The target was the protein component of ribonuclease P, the enzyme that trims the 5′ ends of precursor tRNAs.

Target sequence: MSNTVPTTPNARFTKEQRLLTPTAFREVFDAPERKLHQSHLMAFVRTNTHEQPRVGMAITKRKVPTAVTRNLIKRQIREQFRVKAFSLENKDVVFIIKNSVKGLSNKELKTEINNIFKKIEKK

Starting design, a 67-residue minibinder with four helices: NEEEDLRRLEALLAGLSEEQRAEFLSVRGEFAEDFDDDDLIFFMAIFVENGDSAEDFRRFAERILAD

The two are predicted to dock like this:
């Protein structure tokens, strides 16, 4: 067993892992250290002073017209964040939909989210 | 979750003046066509808790829509 084994094999997405203040959310959104792009999704990333990563998202009906798809995107972001949290260090991450996802498959959405997290995981 | 967010918002709104509460609810209604209600509840609770104005909440929502 390597010295990097997580203490919590299936970490829950907790309230502490959400961006819970307007200042924190606004700071990441307005002054990101990195902007990570995919074809339809992007993320703003900023180092935080907490001991854990946090994730936020802002998904509009204009960019994602159906509730089913909006909920899918939210669920995928939360699930991948939860699984990868131990490797995200002290980063705040805000996901934004930059282009319409009409016709994009669930697999393609999952891939874009995964690619963004992969870029954060490896410094 | 949305139940926790709604309960939090209701408690926060109870601490506002009638005028302030009406202003926040007006902004929530203004953007109902643009955001899921649970997202609006979440964001609104954050602004109320921080002591921000309803106009600050409006500008935030407008910023998201502009991107």
């Amino acid at each position: 067993m390597s010295n990097t084994v997580p203490t919590t094999p299936n970490a829950r997405f907790t309230k502490e892992q959400r961006l819970l203040t307007p200042t924190a959310f606004r700071e990441v959104f307005d002054a990101p250290e990195r902007k990570l792009h995919q074809s339809h999704l992007m993320a703003f990333v900023r180092t935080n002073t907490h001991e854990q990563p946090r994730v936020g998202m802002a998904i509009t009906k204009r960019k994602v017209p159906t509730a089913v798809t909006r909920n899918l995107i939210k669920r995928q972001i939360r699930e991948q964040f939860r699984v990868k949290a131990f490797s995200l260090e002290n980063k705040d991450v805000v996901f934004i939909i930059k282009n319409s996802v009409k016709g994009l498959s669930n697999k393609e959405l999952k891939t874009e989210i995964n690619n963004i997290f992969k870029k954060i995981e490896k410094k | 979750n949305e139940e926790e967010d709604l309960r939090r918002l209701e408690a926060l709104l109870a601490g506002l003046s009638e005028e302030q509460r009406a202003e926040f609810l007006s902004v929530r209604g203004e953007f109902a066509e643009d955001f899921d209600d649970d997202d609006l509840i979440f964001f609104m609770a954050i602004f109320v808790e921080n002591g921000d104005s309803a106009e600050d909440f409006r500008r935030f929502a407008e910023r998201i829509l502009a991107d």

The site on the target included a helix bearing P22, T23, F25, R26, F29 and D30, strand residues such as A58 and I96, a loop running from I59 to K63, and the helical residues R70 and K74. All structures and binding changes here came from a model's prediction of each variant's interface, not from measurement.

Step 1, D5E/R8H/R63V, was predicted to be neutral. The mutations lengthened an acidic side chain in the binder's first helix and removed arginines from its first and fourth helices. Neither the start nor this variant could be placed reliably on the target, so there were no trustworthy contacts to compare. The start remained the best design so far.

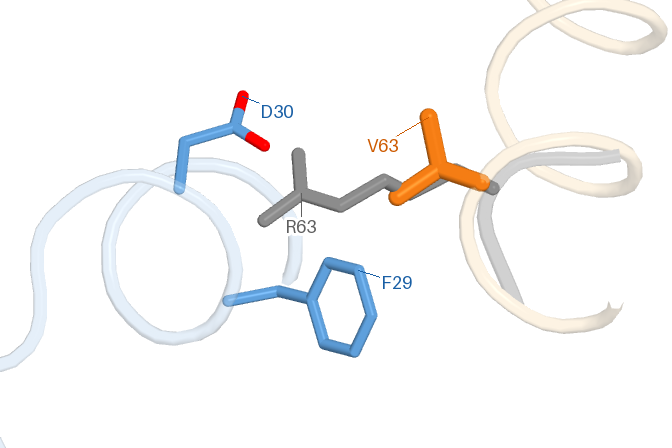
Binder mutation R63V with target F29 and D30, showing the old side chain in gray, the new one in orange and the target's residues in blue. Only one of the repeated predictions is pictured each time, with dashes for its possible hydrogen bonds; a bond that most other predictions lack is treated as absent in the text.

In step 2, D34E/L65V left the modelled interaction about where it was. Binder position 34, in helix 2, kept its negative charge on a longer side chain, while position 65, in helix 4, took a smaller hydrophobic one. The binding mode stayed uncertain, and neither mutation was kept.

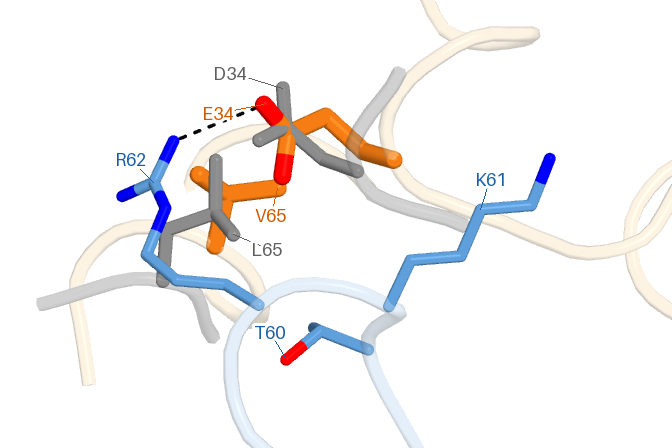
Binder mutations D34E/L65V with target T60, K61 and R62.

Step 3 tried D39E/F43W, which was predicted to be tolerated but brought no gain. Both mutations enlarged a side chain in the binder's third helix while preserving its character, acidic at 39 and aromatic at 43. The added size did not produce a dependable placement, and the pair was dropped.

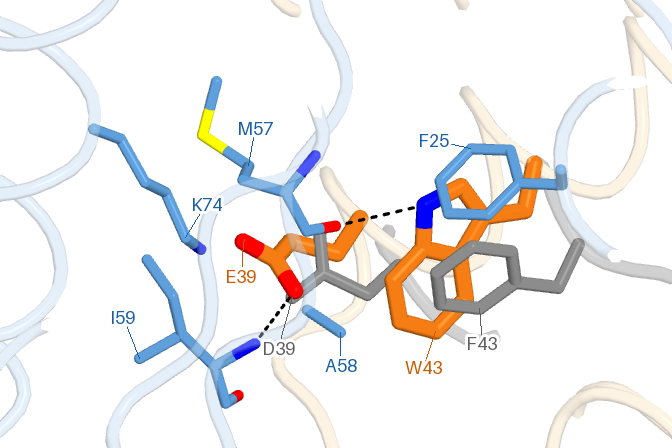
Binder mutations D39E/F43W with target F25, A58, I59 and K74.

For N50D/F60Y, in step 4, the prediction was again neutral. Binder helix 3 gained a negative charge, and an aromatic ring in helix 4 gained a hydroxyl. With the complex unresolved before and after, neither group could be assigned a partner, and the start stayed in place.

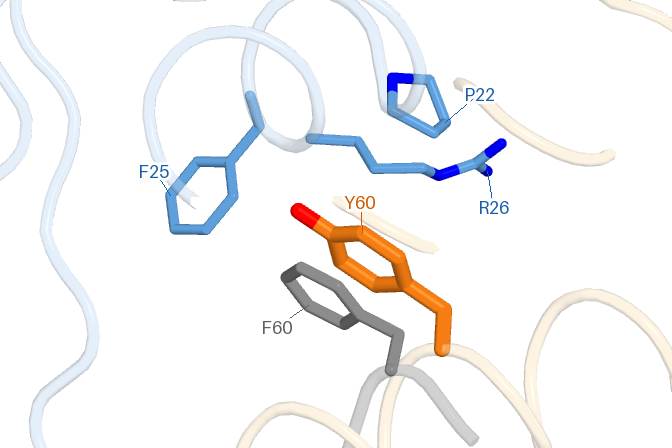
Binder mutation F60Y with target P22, F25 and R26.

Step 5 combined R8V/D34E/F43V, and the modelled interaction hardly changed. Valines replaced an arginine in binder helix 1 and a ring in helix 3, alongside the longer acid in helix 2. Both larger and smaller residues at position 43 had now passed without evident effect, though a binder with no settled pose may simply have had little to lose there. Nothing was carried forward.

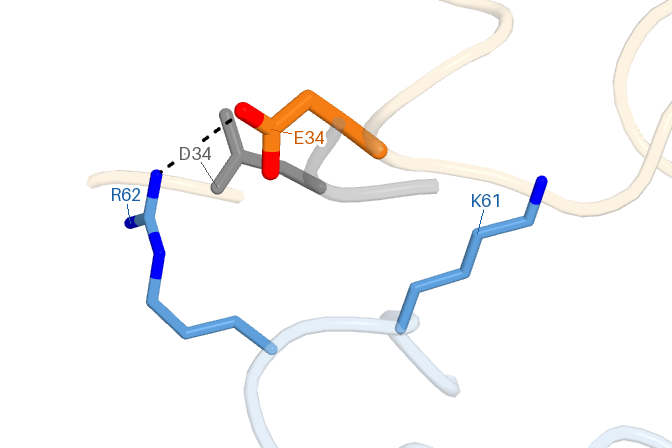
Binder mutation D34E with target K61 and R62.

In step 6, R8Q/D36N/F42G was predicted to be deleterious and was discarded. It removed charges from the binder's first helix and the loop before helix 3, and took away the side chain at 42. Glycine tends to destabilize helices and offers little surface for packing, so F42G was a plausible cause. It was not tested alone, however, and neither design gave contacts reliable enough to check the idea.

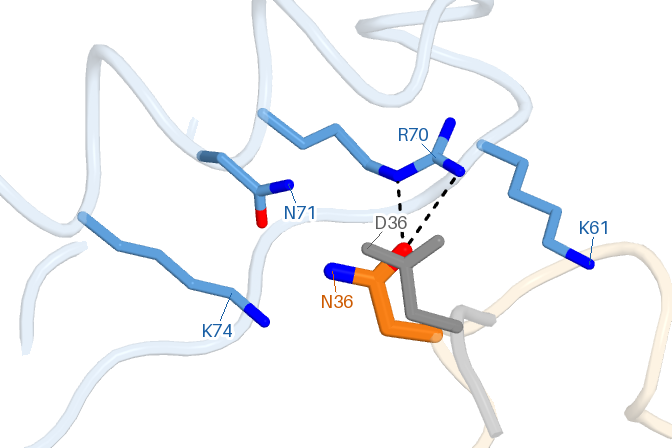
Binder mutation D36N with target K61, R70, N71 and K74.

Step 7, R8Y/N50V, came out as neutral in the prediction. More hydrophobic side chains replaced polar ones in binder helices 1 and 3, yet the binder still found no well-defined seat on the target. The start remained the best design so far.

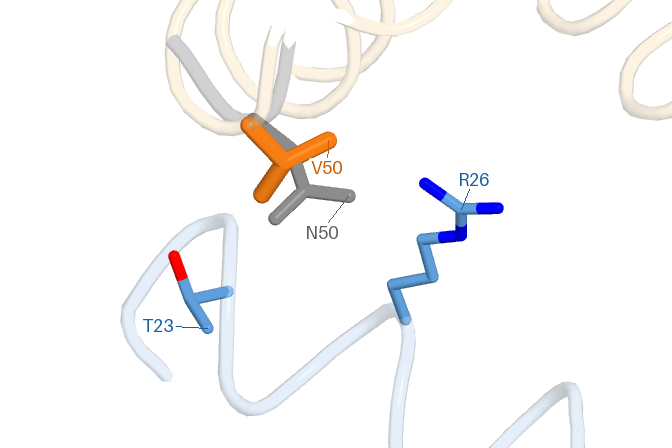
Binder mutation N50V with target T23 and R26, the old binder laid onto the new pose.

With F35I/N50I/D67E in step 8, the modelled interaction got weaker. Isoleucine replaced both an aromatic residue in a binder loop and a polar residue in helix 3, and the C-terminal acid grew longer. The poses were too uncertain to explain the loss, and the variant was set aside.

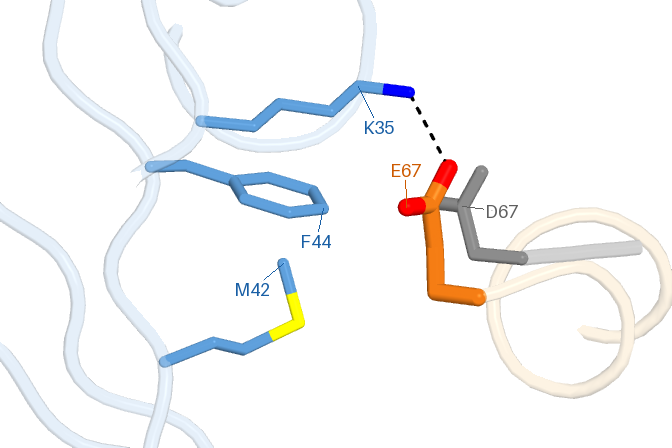
Binder mutation D67E with target K35, M42 and F44, the old binder superimposed on the new pose.

Step 9 paired E33F/F60Y and was predicted to be tolerated, without improving on the start. An aromatic ring replaced an acid in binder helix 2, and the tyrosine from step 4 returned in helix 4. Docking remained ambiguous, as it had with the earlier tyrosine variant, and neither mutation was retained.

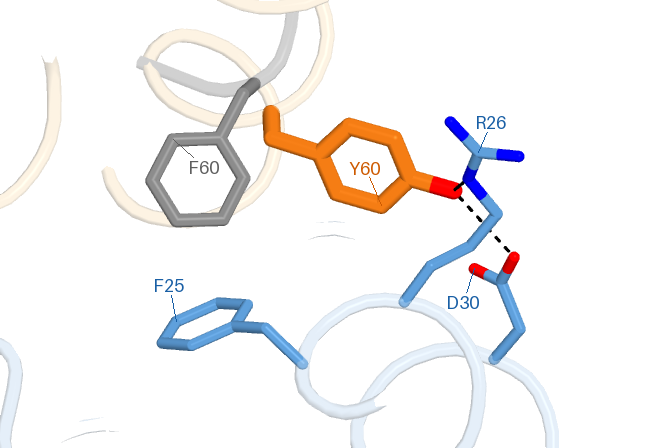
Binder mutation F60Y with target F25, R26 and D30.

E33Q/R63L, in step 10, made no appreciable difference to the modelled interaction. The binder lost a negative charge in helix 2 and a positive one in helix 4, and its position on the target was still in doubt. The start again stayed the best design so far.

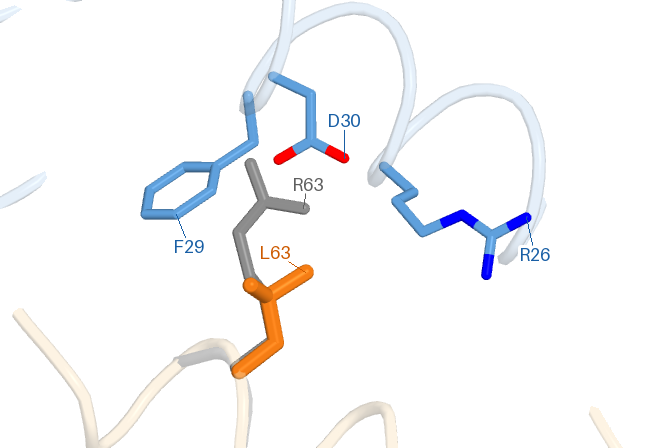
Binder mutation R63L with target R26, F29 and D30, the old binder laid onto the new pose.

Step 11 tried A45I/I46S, which was predicted to be strongly advantageous. Where the start had offered no reliable contacts, this variant adopted a well-defined pose, with binder helix 3 against the target helix bearing P22. The new I45 rested on target P22. Next to it, S46 lay against target P22 and T23 and hydrogen-bonded to R26, with backbone as well as side-chain bonding.

The pair in effect moved a bulky hydrophobic group back by one position and left a small hydroxyl in its place. A reasonable inference was that isoleucine at 45 covered the proline ring better than alanine could, while serine suited the polar surroundings of T23 and R26 better than isoleucine. Their separate contributions were unknown. Both were carried forward in the new best design so far.

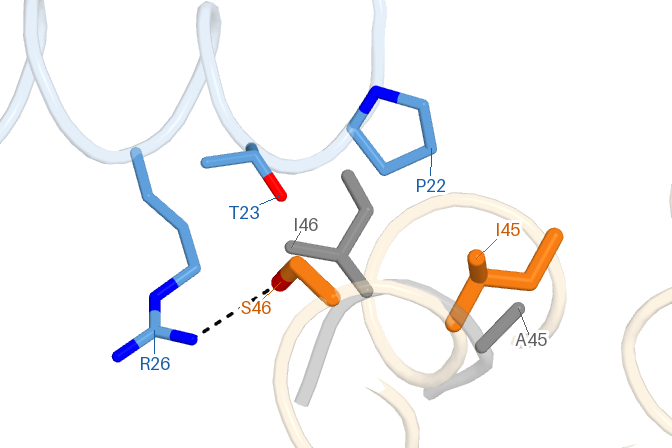
Binder mutations A45I/I46S with target P22, T23 and R26, the old binder overlaid on the new pose.

In step 12, F35S/F60R/R63I was predicted to be severely damaging. In the best design so far, the binder's loop residue F35 had leaned on target T60. In helix 4, F60 had nestled against target F25, R26 and F29, while R63 had lain along F29 and formed a salt bridge with D30. The variant lost its defined pose and was rejected. Arginine at 60 would put a positive charge on an aromatic patch beside target R26, a likely mismatch, but losing the ring at 35 or the charge at 63 could also have contributed.

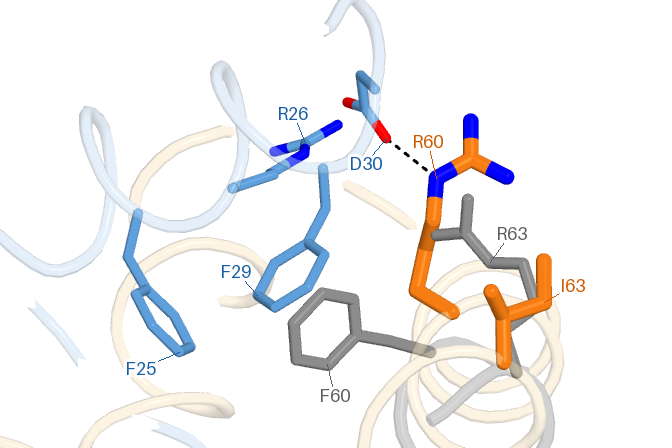
Binder mutations F60R/R63I with target F25, R26, F29 and D30.

Step 13 introduced E33D/S46E, and the modelled interaction got much weaker. Binder position 33 only grazed target K61 with either acid. At 46, glutamate kept the contact with target P22 but gave up serine's packing against T23 and its hydrogen bonding to R26. This pointed to S46E as the likelier cause, perhaps because the long side chain did not fit where serine had, although the mutations were not separated. The step 11 design was retained.

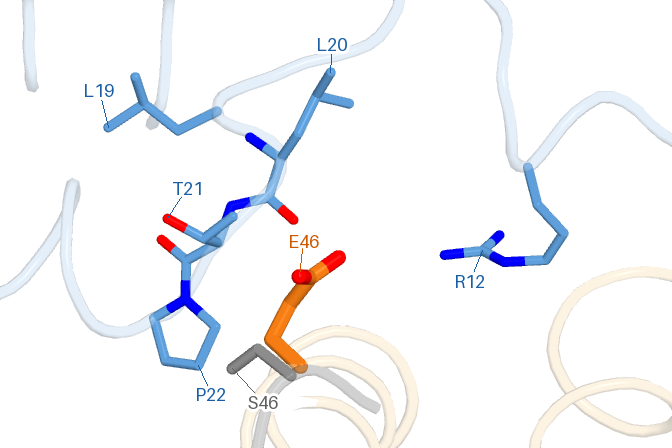
Binder mutation S46E with target R12, L19, L20, T21 and P22, the old binder laid onto the new pose.

S46D/F47H, in step 14, was predicted to be deleterious. In binder helix 3, D46 touched target P22, T23 and R26, trading serine's hydrogen bonding to R26 for a salt bridge with it and a hydrogen bond to T23. H47 stayed against R26, as F47 had been, and added a hydrogen bond. These contacts looked favorable and did not explain the loss. One possibility was that stripping water from the more polar groups cost more than their new bonds returned. Neither mutation was kept.

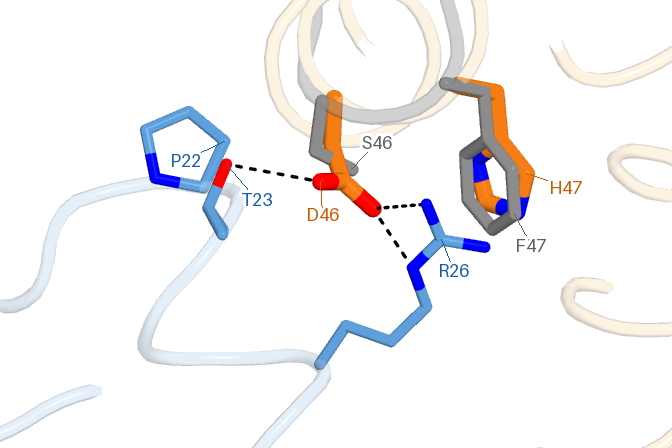
Binder mutations S46D/F47H with target P22, T23 and R26.

With D36N/F60N/L65M in step 15, the modelled interaction became far weaker. The binder's loop residue D36 had formed salt bridges with target R70 and K74, F60 had covered the patch around F25 and F29, and L65 had sat against T60 and R62. Afterwards the binder could no longer be placed with confidence, and the variant was dropped. Asparagine could supply neither the charge at 36 nor the broad nonpolar face at 60, so either loss might have mattered, as might the more flexible methionine. Both variants that removed the F60 ring lost the pose, which suggested a role for it without isolating one.

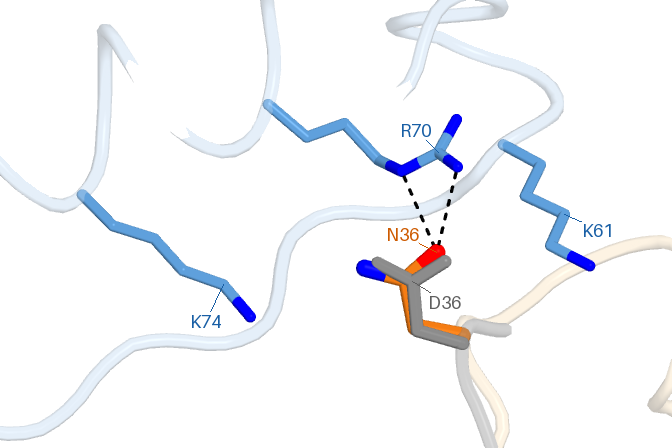
Binder mutation D36N with target K61, R70 and K74.

Step 16, A32R/R63K/D67Q, was predicted to be beneficial and became the best design so far. In binder helix 2, R32 made the same backbone hydrogen bond to target K61 as alanine had. K63 preserved arginine's contact with target F29 and its salt bridge with D30. The clearest difference lay at the binder's C terminus, where D67 had only brushed target K63, I96 and K98, whereas Q67 settled against F29 and I96. A longer, uncharged side chain probably suited that hydrophobic surface better, though the gain could be assigned only to the three mutations together.

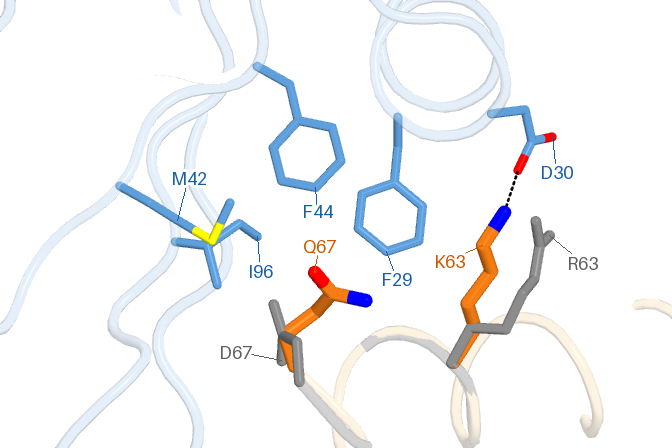
Binder mutations R63K/D67Q with target F29, D30, M42, F44 and I96.

The best design overall was that of step 16, which differed from the start by A32R/A45I/I46S/R63K/D67Q. Its interface was confidently predicted, and its modelled interaction was far stronger than that of the start.

Final sequence: NEEEDLRRLEALLAGLSEEQRAEFLSVRGEFREDFDDDDLIFFMISFVENGDSAEDFRRFAEKILAQ

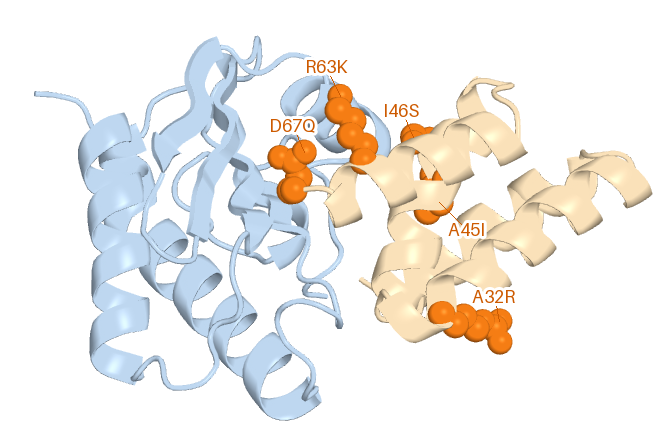
The whole final complex, with the target in pale blue, the binder in pale orange and the side chains that differ from the start as orange spheres.

Taken together, the predictions favored a binder that covered the target helix from P22 to F29 with hydrophobic side chains while leaving room for a small polar one. The largest gain came with isoleucine at binder position 45, on target P22, together with serine at 46, hydrogen-bonded to R26. Around them, the binder's aromatic F42, F43 and F60 met target F25, and F47 lay on R26. Binder I64 and the uncharged Q67 extended the cover over target F29 toward A58 and I96, while F35 and L65 rested on the target loop at T60.

Complementary charges surrounded this core in the final model. Binder D34 paired with target R62, D36 with R70 and K74, D39 with K74, and D52 with R26, while a basic residue at binder position 63 met target D30. Binder E4 remained near the like-charged target E16, and its effect was not tested.

The predictions argued against an acid at binder position 46, even one that formed a salt bridge. They also disfavored combinations that replaced the rings at 35, 42, 47 or 60 with small or polar side chains, or that neutralized D36, although each of these warnings rested on several mutations made at once. Substitutions that seemed harmless before the binder had a defined pose said little about what the formed interface would tolerate.